# Interface replacements in a minibinder against arsenate reductase

The target was arsenate reductase (glutaredoxin) from Bacteroidota.

Target sequence: MIRVYHNPRCTKSREAVKYLEEKGVEAQVVEYMKEPLTPNELEVILDALDMEPMELIRTNEAIWKEEFKGKELDDDELILAMIEYPKLMQRPIVMNGDKAVVARPAEKSDEVL

Starting binder: SKEKAKEMLEKNSDHFKELLKEVYDSFKADPPKDEDELQDLFENMFWEFMDVILAEQGEDEEENIEAIQMVYDIIFEVQKKIINQ

This is the structural model for those sequences.
Amino acid sequence: MIRVYHNPRCTKSREAVKYLEEKGVEAQVVEYMKEPLTPNELEVILDALDMEPMELIRTNEAIWKEEFKGKELDDDELILAMIEYPKLMQRPIVMNGDKAVVARPAEKSDEVL
Amino acid sequence: SKEKAKEMLEKNSDHFKELLKEVYDSFKADPPKDEDELQDLFENMFWEFMDVILAEQGEDEEENIEAIQMVYDIIFEVQKKIINQ
């Protein structure tokens, strides 16, 4: 089953949901800002993306610059940072089984359909 | 929900003028490196203002999301024109 990790406030995230709807793709929309991911869930997402935790961080966020920039953080600490501050996680993420992409632009979703 | 978006713009014009000023000042001080960063940073500041507006009016985000998106699109285009001057 296809999942979209979605932030309704994010234009790119909304475009990805719309793109999948227009293609007739059924997807579970996961609003991770309202229902926080567990560390295990994020580890599965990172494996599906084939990304290290640092690669999924939005380093232009104020909270990154204020709380984390310049610190030496291991992978577990970066995962926990994204759980505590979901704005740090890149979005949208479209996942299908063990494969995922950051759908920027929305058409990157095709890679996992 | 065109009517809701127009009403929101008119009712909260002072808030949106303040947003445009603060975004301009922020971007002038620390220019975004590309359009994606510009849009992401604007979006963050837009929602800071929108949270205040919704709270003041007792409005629900989900019930108004389509109107808010239309307002976002309009204000973002205005911001891009201001920055390119």
């Amino acid at each position: 089953m296809i999942r979209v990790y979605h932030n309704p406030r994010c234009t790119k995230s909304r475009e990805a949901v719309k793109y999948l709807e227009e293609k007739g793709v059924e997807a579970q929309v996961v609003e991770y800002m309202k229902e926080p991911l567990t560390p295990n869930e994020l580890e599965v997402i990172l494996d599906a993306l084939d990304m290290e935790p640092m690669e999924l961080i939005r380093t232009n966020e104020a909270i990154w610059k204020e709380e984390f920039k310049g610190k030496e953080l291991d992978d577990d600490e970066l995962i926990l940072a994204m759980i505590e501050y979901p704005k740090l996680m890149q979005r949208p993420i479209v996942m299908n089984g063990d494969k995922a992409v950051v759908a920027r632009p929305a058409e990157k979703s095709d890679e996992v359909l | 929900s065109k009517e809701k978006a127009k009403e929101m713009l008119e009712k909260n014009s002072d808030h949106f003028k303040e947003l445009l000023k603060e975004v301009y000042d922020s971007f002038k001080a620390d220019p975004p490196k590309d359009e994606d960063e510009l849009q992401d940073l604007f979006e963050n500041m837009f929602w800071e203002f929108m949270d205040v507006i919704l709270a003041e009016q007792g409005e629900d985000e989900e019930e108004n999301i389509e109107a808010i998106q239309m307002v976002y699109d309009i204000i973002f285009e205005v911001q891009k024109k201001i920055i390119n001057q």

All structures and binding effects were computed rather than measured.

## 1. Mutant Q69Y

Against the starting design, Q69Y won on predicted affinity by a wide margin. Gln69, in binder helix 3, had only grazed target Arg14, whereas tyrosine packed against it and hydrogen-bonded to the backbone of target Pro8. The ring presumably supplied both a broad surface and the reach for that bond. This mutant became the parent, the best design so far and the basis for further replacements.

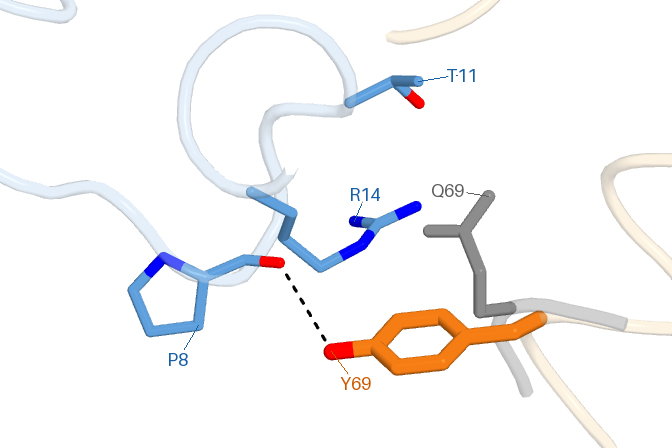
Q69Y with target Pro8, Thr11 and Arg14, showing the old side chain in gray, the new in orange and target residues in blue. Throughout, dashed lines are the polar contacts of just the one model drawn; the text goes by what most predictions agree on, which may be fewer bonds.

## 2. Mutant D51N/Y72F

The predicted effect of D51N/Y72F on binding was unfavorable. In binder helix 2, the salt bridge from Asp51 to target Arg9 became a hydrogen bond from neutral asparagine. Binder position 72, in helix 3, only brushed target Thr11 with either ring. The lost charge seemed the likelier cause, although it was not isolated. The parent was kept.

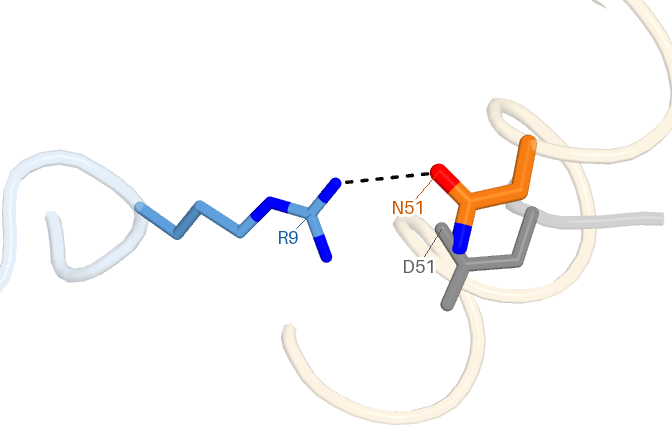
D51N beside target Arg9.

## 3. Mutant I75L

The I75L mutant was expected to bind about as strongly as the parent. Neither isoleucine nor leucine at this helix 3 position made lasting contact with the target, consistent with a neutral exchange of similar hydrophobic side chains. It was not adopted.

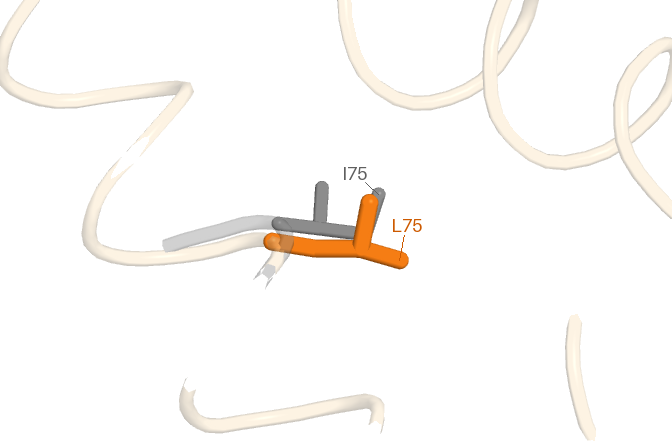
I75L, with no target residue near enough to draw.

## 4. Mutant Q39W/W47M

Against the parent, Q39W/W47M lost heavily on predicted affinity and was discarded. In binder helix 2, Trp39 gave up glutamine's faint contacts with target Thr11 and Lys12. Met47 still lay against target Arg9 and made a backbone hydrogen bond to it, but lacked tryptophan's flat ring, which suits arginine. Binder Asp36 also lost its salt bridge to target Lys12. Either replacement could have been responsible.

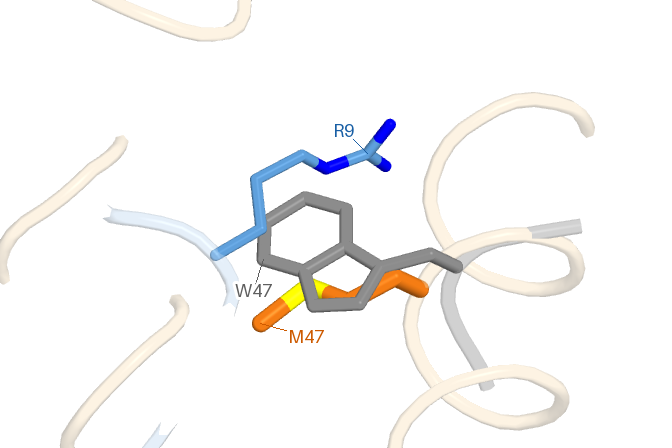
W47M beside target Arg9.

## 5. Mutant D30N/D40N/Y72Q

The computed effect of D30N/D40N/Y72Q was strongly unfavorable, and the complex could not be modelled reliably. In the parent, which was retained, Asp40 of helix 2 formed salt bridges with target Arg58 and Arg104, while loop residue Asp30 and Tyr72 merely skimmed target Lys65 and Thr11, respectively. Neutralizing Asp40 was therefore a plausible but unproven cause.

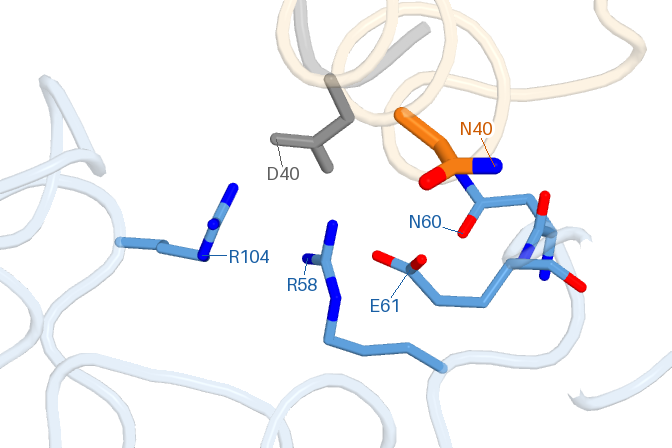
D40N laid onto the parent's pose, with target Arg58, Asn60, Glu61 and Arg104.

## 6. Mutant E43Y/D51G

The E43Y/D51G mutant was predicted to bind far less strongly and was rejected. No dependable binding geometry emerged. In the parent's helix 2, Glu43 had rested against target Cys10 and hydrogen-bonded to both the backbone and side chain of target Thr11, while Asp51 paired with target Arg9. Removing both acids probably released two anchors, and glycine may also have loosened the helix.

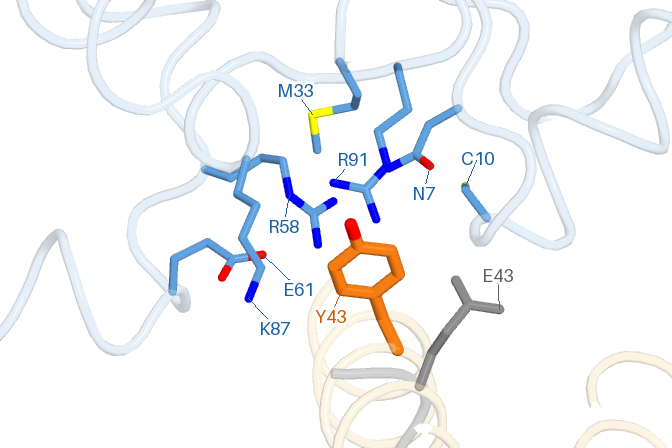
E43Y superimposed on the parent's pose, with target residues including Cys10, Arg58 and Arg91.

## 7. Mutant W47D/E61Y/Y69I

W47D/E61Y/Y69I fell far behind the parent in modelled affinity and was dropped. Each position kept some packing but lost a polar interaction. Binder Asp47 lacked the hydrogen bond to the backbone of target Arg9, binder Tyr61 in helix 3 lacked the salt bridge to that arginine, and binder Ile69 lacked the bond to target Pro8. Packing alone apparently could not compensate.

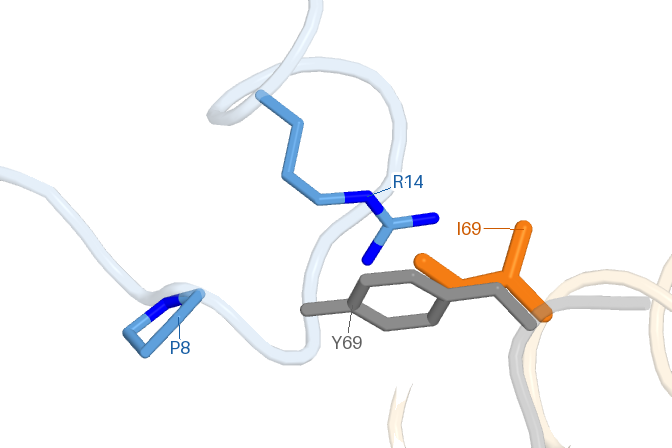
Y69I with target Pro8 and Arg14.

## 8. Mutant D51W

D51W had a strongly unfavorable predicted effect on binding. The salt bridge to target Arg9 disappeared, and tryptophan found no stable contact in exchange. This single replacement suggested that binder position 51 was better served by a small acid than by aromatic bulk. Asp51 was retained.

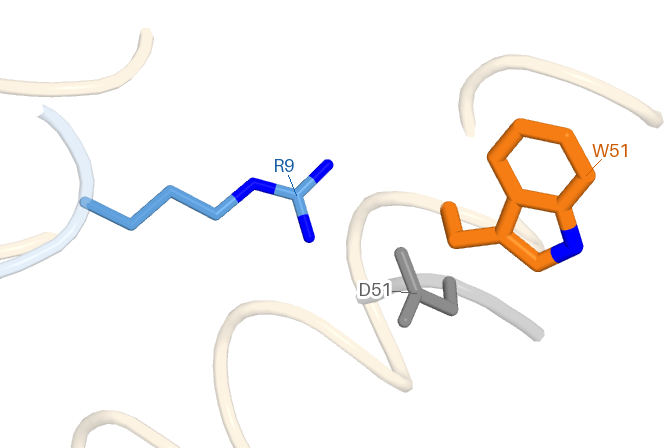
D51W beside target Arg9.

## 9. Mutant W47Q

The W47Q mutant was expected to bind much more weakly, and its placement on the target was uncertain. The parent's Trp47 had packed against target Arg9 and hydrogen-bonded to its backbone. Glutamine can also donate a hydrogen bond, so the missing aromatic surface was the likelier explanation. The parent was unchanged.

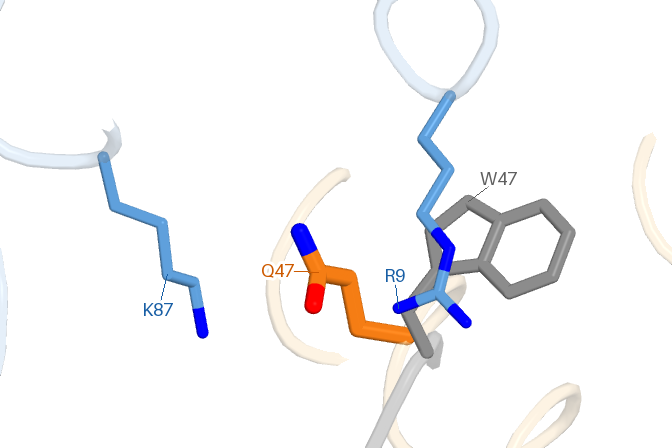
W47Q laid onto the parent's pose, with target Arg9 and Lys87.

## 10. Mutant E43Q/W47Y/E61D

Against the parent, E43Q/W47Y/E61D lost by a wide margin on predicted affinity and was set aside. The replacements neutralized the binder acid that engaged target Thr11, altered the ring against target Arg9 and shortened an acid paired with that arginine. Each was chemically conservative, but together they gave no trustworthy complex, and their contributions could not be separated.

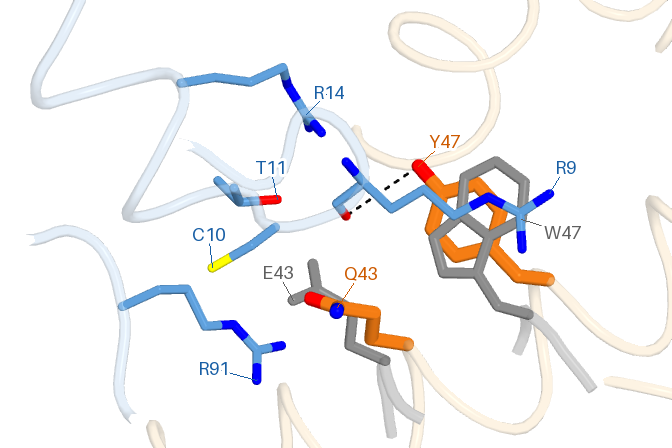
E43Q/W47Y with target Arg9, Cys10, Thr11, Arg14 and Arg91.

## 11. Mutant N44D/F49T/Y72Q

The computed effect of N44D/F49T/Y72Q was favorable, and it became the parent. In binder helix 2, Asn44 had hydrogen-bonded to target Glu61; Asp44 instead formed a salt bridge with target Arg58, despite the like charge of that nearby glutamate. Binder Asp40 switched from target Arg58 to Arg91, and binder Glu43 lost its packing against target Cys10.

Binder Gln72 exchanged tyrosine's marginal contact for hydrogen bonds to target Arg14 and the Arg9 backbone. Binder position 49 had no persistent target contact before or after. The extended polar network probably explained the gain, although no single replacement could be credited. The result also suggested that Y72Q had not been the main liability in mutant 5.

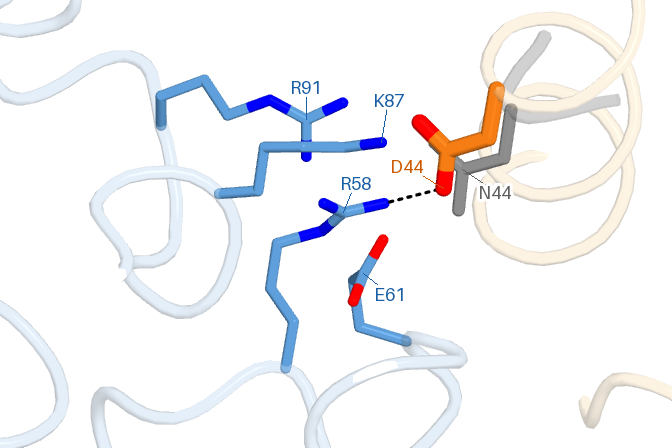
N44D with target Arg58, Glu61, Lys87 and Arg91.

## 12. Mutant E43D/W47F

The E43D/W47F mutant was predicted to bind more strongly than its parent, and both replacements were carried forward. The shorter Asp43 preserved the hydrogen bonds to target Thr11. Phe47 still packed against target Arg9, though without the backbone hydrogen bond, implying that this bond was dispensable here. Binder Gln39 and Gln72 gained hydrogen bonds to target Thr11, with Gln39 also packing against it. The smaller side chains may together have let these neighbors settle closer.

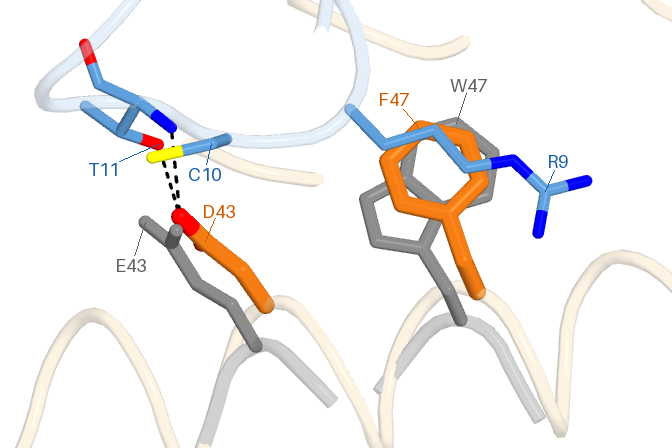
E43D/W47F with target Arg9, Cys10 and Thr11.

## 13. Mutant D51H/Y69H

D51H/Y69H lost to the new parent on modelled affinity and was not kept. Binder His69 preserved tyrosine's contacts and added a hydrogen bond to target Arg14, which also gained a salt bridge from binder Asp73. His51, however, no longer engaged target Arg9. Losing that ion pair appeared to outweigh the additions, in line with the other replacements of Asp51.

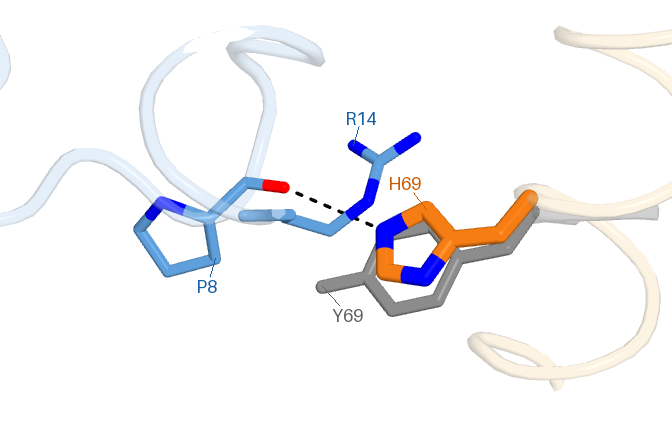
Y69H with target Pro8 and Arg14.

## 14. Mutant D43Q

The predicted effect of D43Q was strongly unfavorable, so Asp43 stayed. Glutamine kept the hydrogen bonds to target Thr11 and added packing against it and Cys10, so its own contacts did not explain the result. Elsewhere, binder Glu37 gained packing against target Asn60, but binder Asp36 lost packing against target Lys12, and binder Gln39 and Gln72 lost hydrogen bonds to target Thr11 and the Arg9 backbone, respectively. The missing charge or these disturbances may have been responsible.

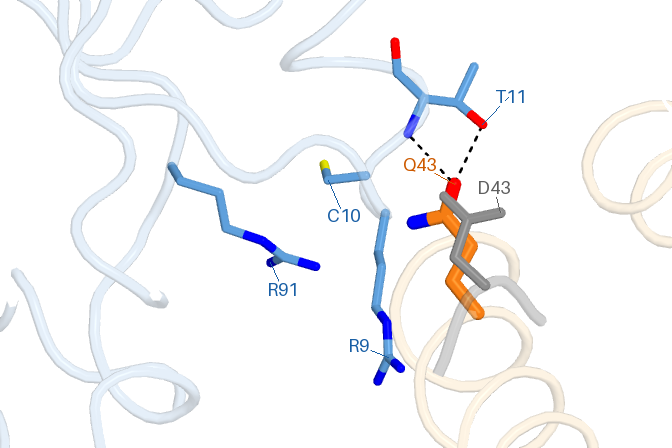
D43Q with target Arg9, Cys10, Thr11 and Arg91.

## 15. Mutant E62D

The E62D mutant was expected to bind about as strongly as the parent and was not adopted. Shortening this acid in binder helix 3 reduced its salt bridge with target Lys34 to a glancing contact, suggesting that the pair contributed little.

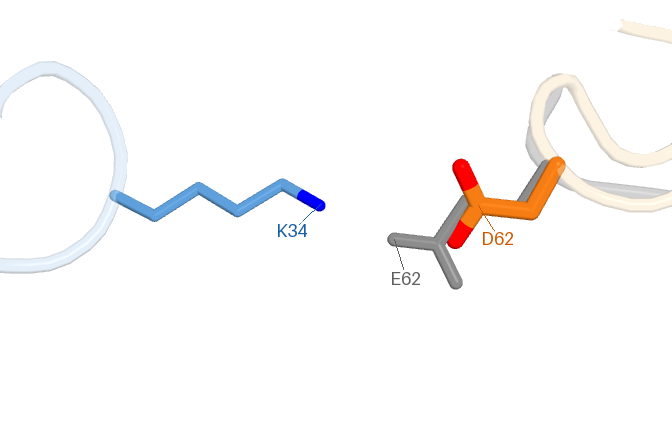
E62D beside target Lys34.

## 16. Mutant D44W/Y69I

Against the parent, D44W/Y69I lost heavily on predicted affinity, and no reliable complex was obtained. Tryptophan replaced the binder acid paired with target Arg58, while isoleucine lacked the hydroxyl that could bond to the backbone of target Pro8. Either loss, or the bulk of tryptophan, might have accounted for the decline. The parent was kept.

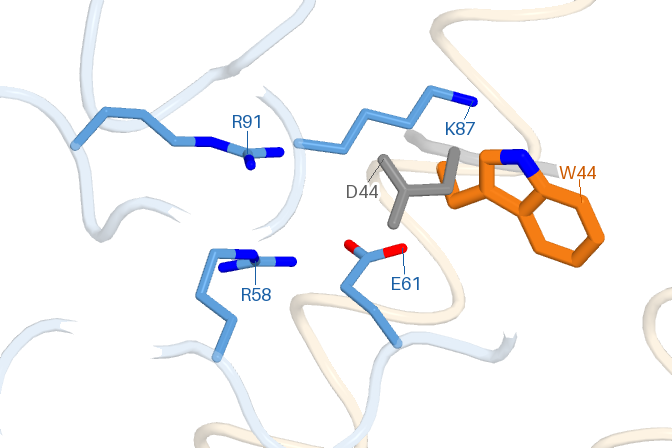
D44W with target Arg58, Glu61, Lys87 and Arg91.

## The final design and the target's preferences

The best design was mutant 12, which carried E43D/N44D/W47F/F49T/Q69Y/Y72Q. It was predicted to bind far better than the starting design, through a confidently modelled interface.

Final binder: SKEKAKEMLEKNSDHFKELLKEVYDSFKADPPKDEDELQDLFDDMFFETMDVILAEQGEDEEENIEAIYMVQDIIFEVQKKIINQ

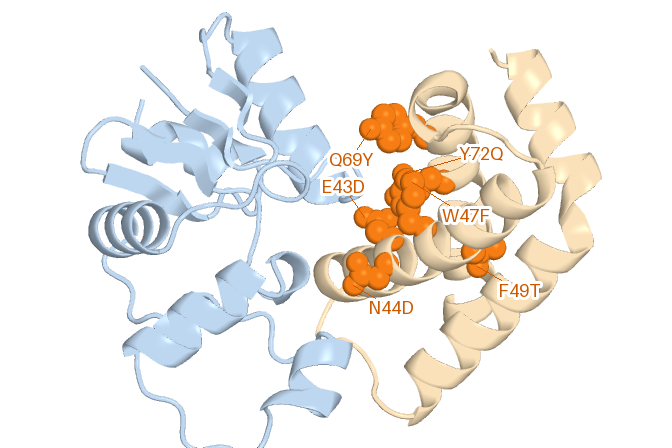
The final complex, with the target in pale blue, the binder in pale orange and side chains that differ from the start as orange spheres.

The predictions favored an acidic binder face matched to the target's arginines: Asp40 for target Arg91 and Arg104, Asp44 for target Arg58, and binder Asp51 and Glu61 for target Arg9. They also favored an acid at binder position 43, aspartate in the best design, to hold target Thr11, and phenylalanine or tryptophan at 47 against target Arg9. On helix 3, Tyr69 gave the only gain traceable to a single replacement, spanning target Pro8 and Arg14, while Gln72 added hydrogen bonds nearby.

Conservative changes at binder positions 62 and 75 made little predicted difference. The models disfavored removing the charge at 43 or 51 and placing a nonaromatic residue at 47. On the weaker evidence of combined replacements, they also argued against neutralizing Asp40, adding bulk at 44 and placing isoleucine at 69.